# Nanobody mutants against a Spo0A homolog

The target is a stage 0 sporulation protein A homolog from Bacillota: MSLVDEQQILQGKHVLLAEDNDLNAEIAIMILEAMGLIVERVEDGIQCVAKMEQMPAKSYDLILMDVQMPHMDGYKATKTIRELSDEGKAHIPIVALTANAFEEDRKMAISKGMNDHIAKPIDVKKVEEVIISVLK

The starting nanobody, numbered sequentially along its chain: DVQLVESGGGLVQPGGSLRLSCAASESISSDDVMAWYRQGPGEQRELVAVILGNGNTGYADSVKGRFTISRDNAKNMVYLLMSNLRPEDTAVYYCNRINRDPWGQGTQVTVSS

A model of the two together, with the target as the first chain:
């Protein structure tokens, strides 16, 4: 897939970003918007679940979910979303944001119902690859 | 190691414009995300603008519509065009590859009547 085709896959897609750290969120939003994505931020897993419950199915194309958040971590939020009765919401792609790029972190995310992971700090090329992969 | 030297700062009145330059000691990879940061008096350094290798850009909300980041890979340069400057834009401005150390000395921008 050419670079132009990859950018068209991303252009205008809606991302729900669950990230409690303001600086990490600011960096992620600026990079994601530069990639052509439309980003809405929530600050924890409770807010993320509330958005998925409140908004119509297909309001978001994917969730970027920080694993380590106060109040409700990303794994608990993912479990709650996967249990929603609306199948269009319950099967939304969810990509974990993790502290490290170890394969154990990816396997853990998948075992908890997520689709893939991206290590922090965000690497633009890796983010692009993972998001395109889960949106296919 | 790529050395990055910021320049073009100065004293400007509110509503004015400045163009900051960032000179790299060697080629900037087309895959590198280049960024401008700023640090105001007594504040933490904050991200202001990013430019991806494909030329796409992103901005902090506080500067959207007023600042423009650009890059010229042939000249190993990154620029920040700042317009409609406000006193709250007063800061030392730094250029770097995103999430990289070390930092240069920066260039001071002072917006004052």
């Amino acid at each position: 897939m050419s670079l132009v085709d990859e950018q068209q896959i991303l252009q205008g897609k809606h991302v729900l970003l669950a990230e409690d750290n303001d600086l990490n969120a600011e960096i992620a939003i600026m990079i994601l918007e530069a990639m052509g994505l439309i980003v809405e931020r929530v600050e924890d897993g409770i807010q993320c679940v509330a958005k998925m419950e409140q908004m119509p199915a297909k309001s978001y194309d994917l969730i970027l979910m920080d694993v380590q958040m106060p109040h409700m971590d990303g794994y608990k939020a993912t479990k709650t979303i996967r249990e929603l009765s609306d199948e269009g919401k319950a099967h939304i792609p969810i990509v974990a944001l993790t502290a490290n790029a170890f394969e154990e972190d990816r396997k853990m995310a998948i075992s908890k119902g997520m689709n893939d992971h991206i290590a922090k700090p965000i690497d633009v090329k890796k983010v692009e690859e993972v998001i395109i992969s889960v949106l296919k | 190691d790529v050395q990055l030297v910021e320049s073009g700062g100065g004293l400007v009145q509110p509503g004015g414009s400045l163009r900051l330059s960032c000179a790299a000691s060697e080629s900037i990879s087309s895959d590198d995300v280049m960024a401008w940061y700023r640090q105001g008096p007594g504040e933490q350094r904050e991200l202001v603008a990013v430019i991806l290798g494909n030329g796409n850009t992103g901005y902090a909300d506080s500067v959207k519509g007023r600042f423009t980041i650009s890059r010229d890979n042939a000249k190993n340069m990154v620029y920040l065009l700042m317009s409609n400057l406000r006193p709250e834009d007063t800061a030392v401005y730094y250029c770097n590859r995103i999430n990289r150390d070390p930092w240069g000395q920066g260039t001071q921008v002072t917006v004052s009547s």

All structures and outcomes here are computed predictions, with no assay behind them.

## Mutant 1

Q: Imagine a binder that differs from the reference, the best design so far, only by p.Gly58Pro. How would its predicted affinity compare?

A: It would be lower. In the starting design, which remains the reference, Gly58 in CDR2 only grazes Met30 and Ala34 on a target helix. With proline, no reliable binding pose emerges. Its ring may crowd the helix or distort the binder's backbone.

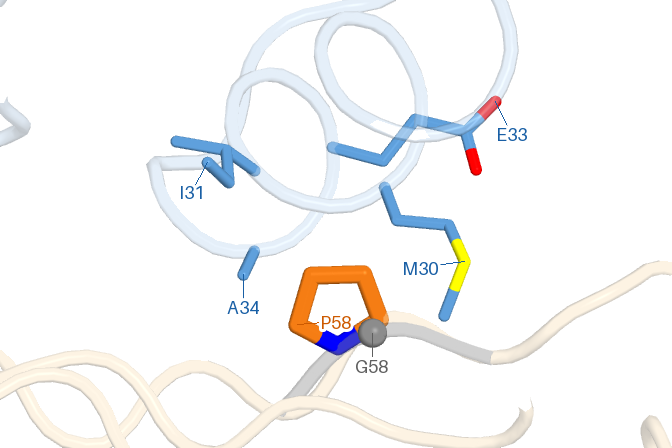
The p.Gly58Pro mutant overlaid on the reference pose near Met30 and Ala34, with the old side chain gray, the new one orange and target residues blue. Dashes in these pictures mark polar contacts in a single prediction; some don't hold up in repeat predictions, and the text doesn't count them.

## Mutant 2

Q: Is p.Gly58Arg/p.Asn99Phe predicted to bind more tightly or more loosely than the reference?

A: Much more loosely. Binder Gly58 lies close to the target helix, and Asn99 in CDR3 rests against target Pro121. The mutant has no convincing placement. Arginine brings length and charge to a nonpolar spot, but either mutation could be responsible, and neither is kept.

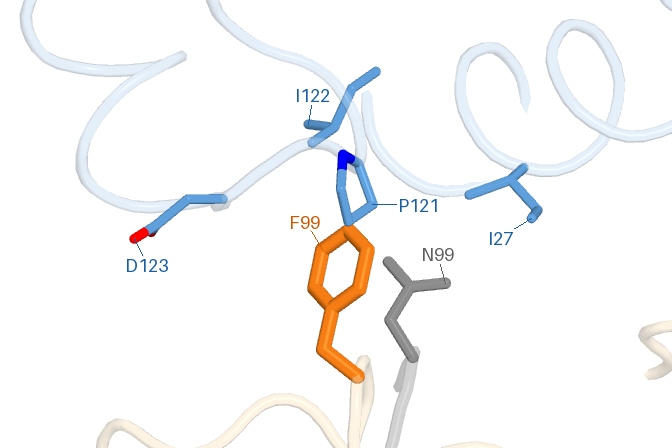
The p.Asn99Phe mutation overlaid on the reference pose beside target Ile27, Pro121 and Ile122.

## Mutant 3

Q: Does p.Leu52Gln/p.Gly58Leu help, hurt or leave predicted binding alone?

A: It hurts badly. The reference's Leu52, in CDR2, nestles against target Ala34, Met35 and Val124, while the mutant's position is uncertain. Glutamine offers a polar amide to that hydrophobic patch, and leucine adds bulk at 58. Both are plausible costs that this pair cannot separate.

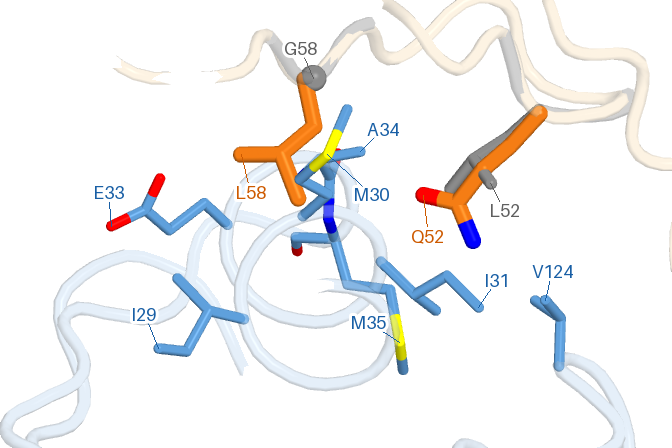
The p.Leu52Gln/p.Gly58Leu mutant overlaid on the reference pose near target Met30, Ala34, Met35 and Val124.

## Mutant 4

Q: Is the computed effect of p.Gly58Phe/p.Asn99Val on affinity positive, negative or null?

A: Strongly negative. An aromatic ring replaces the glycine beside target Met30 and Ala34, and a short branched side chain replaces the asparagine on Pro121. No dependable complex results. Every mutant so far enlarges position 58, which casts suspicion there and leaves valine's own effect unknown.

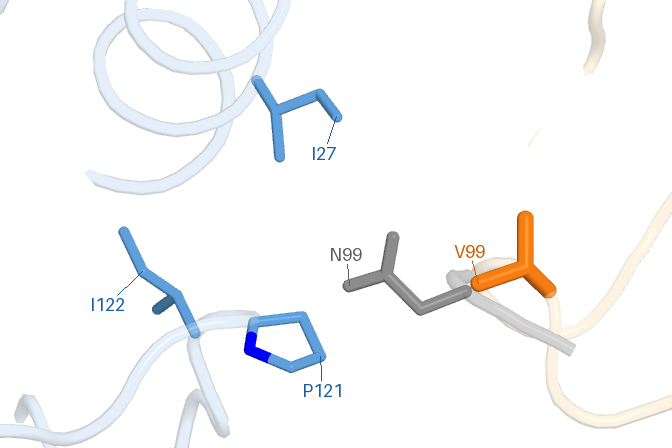
The p.Asn99Val mutation overlaid on the reference pose beside target Ile27, Pro121 and Ile122.

## Mutant 5

Q: Is p.Asn56Trp expected to be enhancing, neutral or detrimental to affinity?

A: Detrimental. Asn56 in CDR2 both touches target Ala34 and hydrogen-bonds to its backbone. With tryptophan, the binder cannot be placed with confidence. The large indole probably cannot reproduce the bond geometry of a compact amide, so asparagine stays.

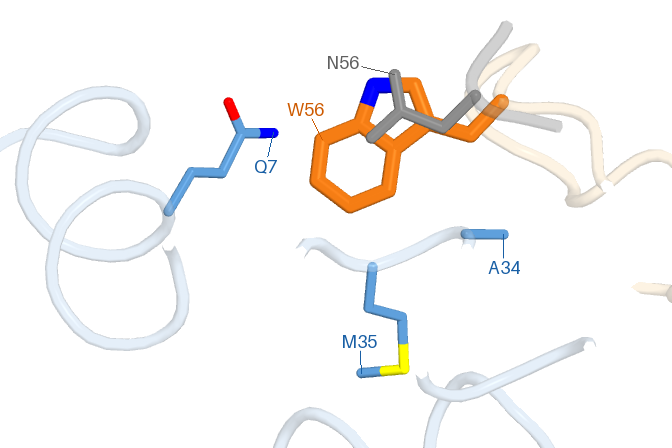
The p.Asn56Trp mutation with target Gln7, Ala34 and Met35.

## Mutant 6

Q: If p.Leu52Tyr were the only difference from the reference, would predicted binding stay the same?

A: No, it would fall sharply. Leucine's fit against target Ala34, Met35 and Val124 gives way to an unreliable pose. Tyrosine is longer, flatter and tipped with a hydroxyl, which suggests that this patch prefers a medium aliphatic side chain.

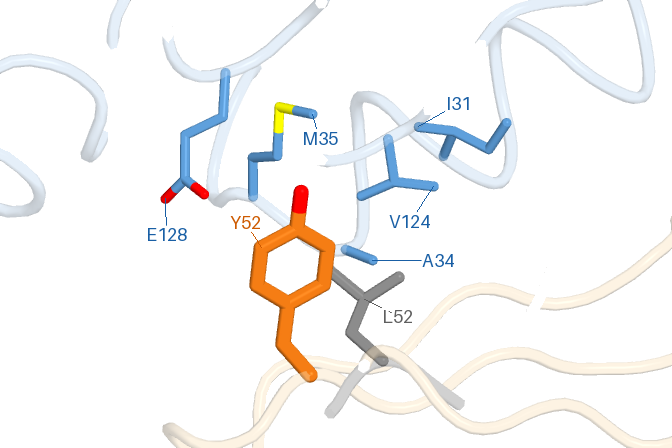
The p.Leu52Tyr mutation with target Ile31, Ala34, Met35 and Val124.

## Mutant 7

Q: Suppose the reference carries p.Asn99Tyr. How would its modelled affinity compare?

A: It would be higher. Asparagine reaches only target Pro121, whereas tyrosine keeps that contact and adds Ile27 on the helix and Ile122 in the loop. The ring likely buries more nonpolar surface by spanning the two. The earlier setback with the similar phenylalanine may therefore have come from its partner, Arg58. This mutant becomes the reference.

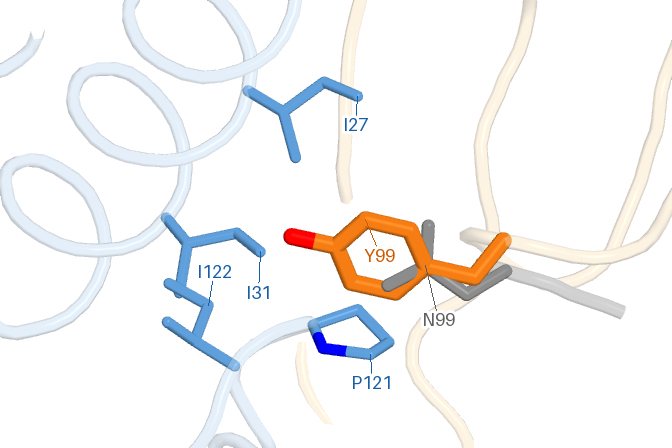
The p.Asn99Tyr mutation with target Ile27, Ile31, Pro121 and Ile122.

## Mutant 8

Q: Relative to the new reference, is p.Gly58Gln a tighter or a looser binder in the prediction?

A: Looser. Glutamine does settle against target Met30, Glu33 and Ala34, where glycine makes only a glancing contact. However, the salt bridge from framework Lys64 to target Glu33 disappears. That loss, or the cost of fitting a long polar side chain here, may outweigh the added packing. The mutation is dropped.

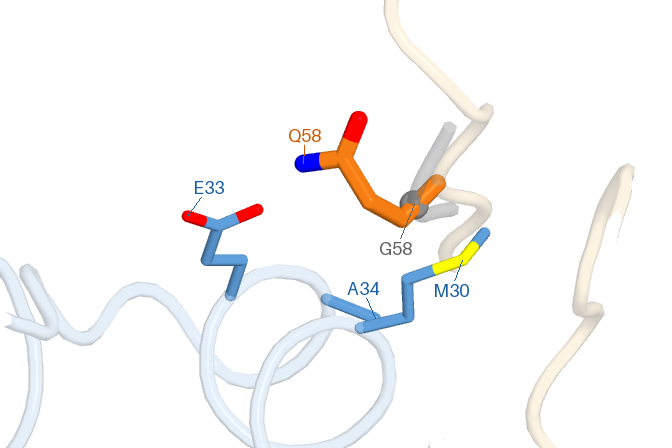
The p.Gly58Gln mutation with target Met30, Glu33 and Ala34.

## Mutant 9

Q: How does p.Val50Ser rate for predicted binding: helpful, harmful or neutral?

A: Very harmful. Val50 in CDR2 leans on target Met30, as does framework Leu47. The serine mutant finds no trustworthy pose. A smaller, polar side chain probably leaves the methionine poorly covered.

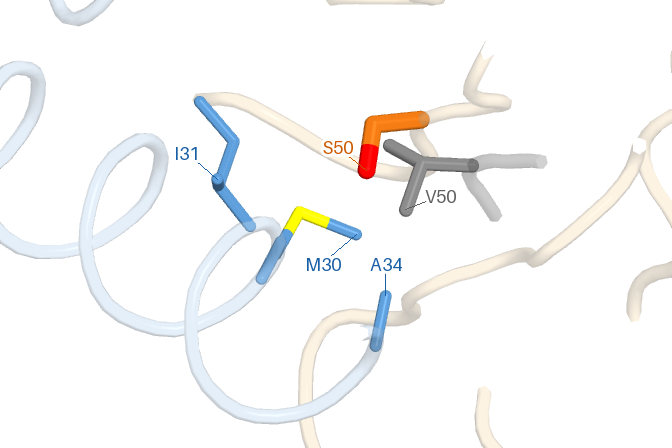
The p.Val50Ser mutation with target Met30, Ile31 and Ala34.

## Mutant 10

Q: Does p.Leu52Trp have a positive, negative or null effect on modelled affinity?

A: A large negative one. Leucine's contacts with target Ala34, Met35 and Val124 are again replaced by an uncertain pose. Tryptophan is hydrophobic, so together with the tyrosine result this suggests that size and shape matter at position 52 as well as greasiness.

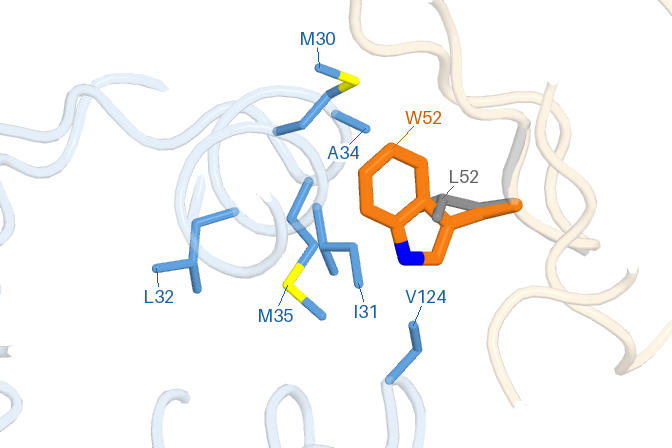
The p.Leu52Trp mutant overlaid on the reference pose near target Ala34, Met35 and Val124.

## Mutant 11

Q: How is p.Gly58Phe classified for predicted affinity: enhancing, neutral or detrimental?

A: Severely detrimental. No credible pose remains, probably because the ring cannot fit where glycine skims target Met30 and Ala34. Since this mutation does such damage alone, albeit with Tyr99 present, it could account for mutant 4 without any contribution from valine.

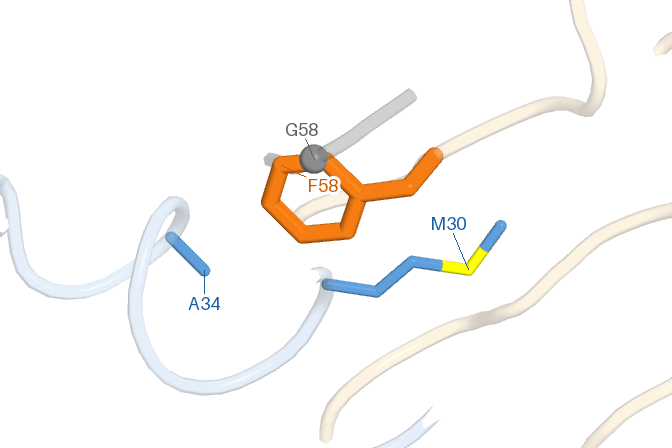
The p.Gly58Phe mutation with target Met30 and Ala34.

## Mutant 12

Q: With p.Asn56Ile/p.Tyr99Trp as the only difference, would computed binding hold steady?

A: No, it would drop steeply, and the pose becomes unreliable. Isoleucine's side chain cannot make Asn56's hydrogen bond to the backbone of target Ala34. Tryptophan may also be too broad for Tyr99's place against Ile27, Pro121 and Ile122. The blame cannot be divided, and both mutations are discarded.

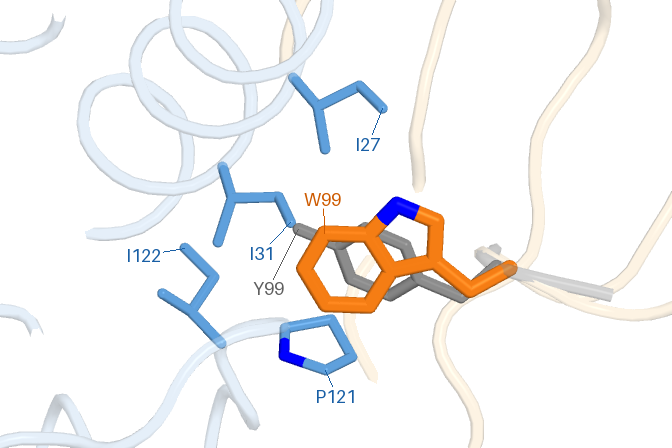
The p.Tyr99Trp mutation overlaid on the reference pose near target Ile27, Pro121 and Ile122.

## Mutant 13

Q: Picture the reference with p.Val50Leu/p.Gly58Ala. Where would its predicted affinity stand?

A: Higher. Leu50 keeps valine's contact with target Met30 and extends to Ile31, while Ala58 turns glycine's faint touch on Met30 and Ala34 into real packing. Each adds one carbon, plausibly filling small gaps along the helix.

Framework Glu46 also no longer sits near target Glu26, which may ease repulsion between like charges. The salt bridge from binder Lys64 to target Glu33 is lost, as in mutant 8, so it appears dispensable. Neither mutation can be credited alone, and the pair goes into the reference.

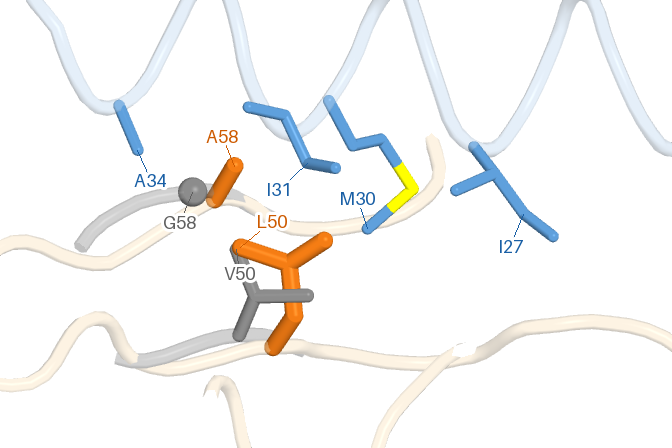
The p.Val50Leu/p.Gly58Ala mutations with target Ile27, Met30, Ile31 and Ala34.

## Mutant 14

Q: Is p.Ala58Val expected to bind more tightly or more loosely than this reference?

A: Far more loosely. Alanine's methyl sits against target Met30 and Ala34, but with valine's two extra carbons the binder has no well-defined placement. The space seems to suit a methyl at most, consistent with the poorer showing of every mutant with a larger residue here. Ala58 stays.

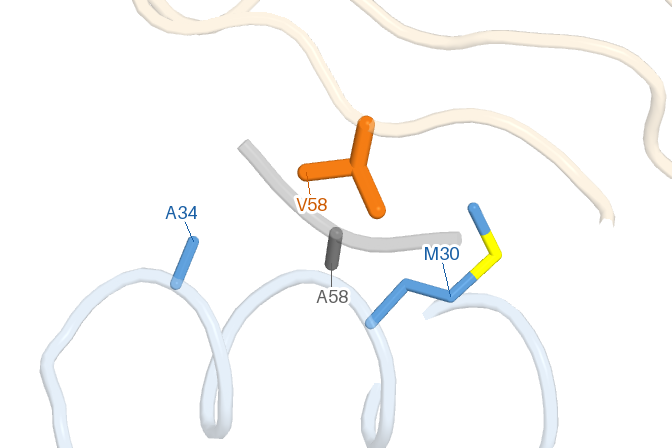
The p.Ala58Val mutation with target Met30 and Ala34.

## Mutant 15

Q: Does p.Val33Ile/p.Arg100Tyr help or hurt predicted binding, or is it neutral?

A: It helps. In CDR1, Ile33 retains valine's contact with target Val124 and also reaches target Ile31. Position 100 in CDR3 has no consistent target contact as either arginine or tyrosine. The added packing is the visible explanation, but an indirect effect of Tyr100 on the loop or on charge cannot be excluded. Both mutations are kept.

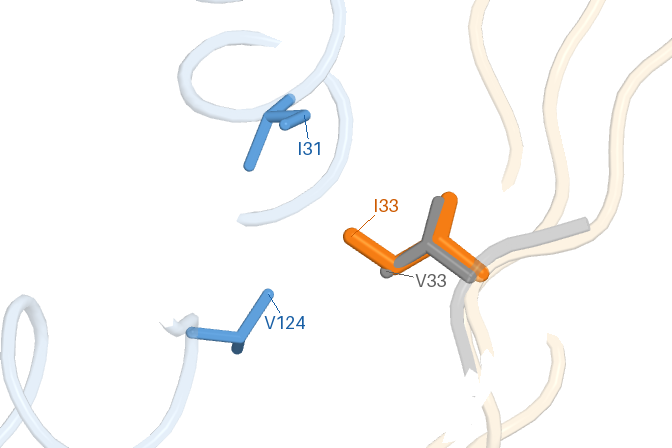
The p.Val33Ile mutation with target Ile31 and Val124.

## The best design

The best design is mutant 15, which carries p.Val33Ile/p.Val50Leu/p.Gly58Ala/p.Asn99Tyr/p.Arg100Tyr: DVQLVESGGGLVQPGGSLRLSCAASESISSDDIMAWYRQGPGEQRELVALILGNGNTAYADSVKGRFTISRDNAKNMVYLLMSNLRPEDTAVYYCNRIYYDPWGQGTQVTVSS

It is predicted to bind far better than the starting nanobody, with moderate confidence in the modelled interface.

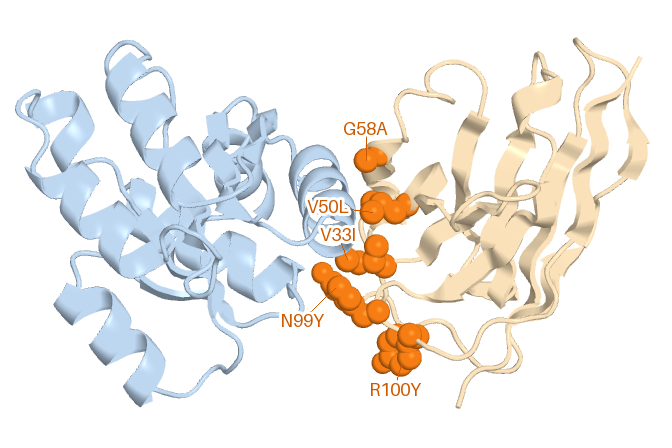
The whole final complex, with the target pale blue, the binder pale orange and side chains that differ from the start as orange spheres.

## What this target wants

The predictions favor close hydrophobic packing along the target helix bearing Ile27, Met30, Ile31 and Ala34. In the best design, binder Leu47, Leu50 and Ala58 surround Met30, and Leu52 covers Ala34 and Met35. Binder Ile33 bridges target Ile31 and Val124, and binder Ile98 adds a contact with Ile27. Position 99 is the one place where an aromatic ring is a demonstrated gain in the predictions, with tyrosine ultimately spanning target Ile27, Ile31, Pro121 and Ile122.

Two polar contacts accompany this core. Binder Asn56 hydrogen-bonds to the backbone of target Ala34 and appears worth preserving. Binder Asp31 forms a salt bridge with target Lys125, although no mutant tests its value.

The predictions disfavor anything larger than alanine at binder position 58, aromatic rings at 52, serine at 50 and tryptophan at 56. Along the helix they favor modest, one-carbon extensions that fill gaps while leaving the existing fit intact.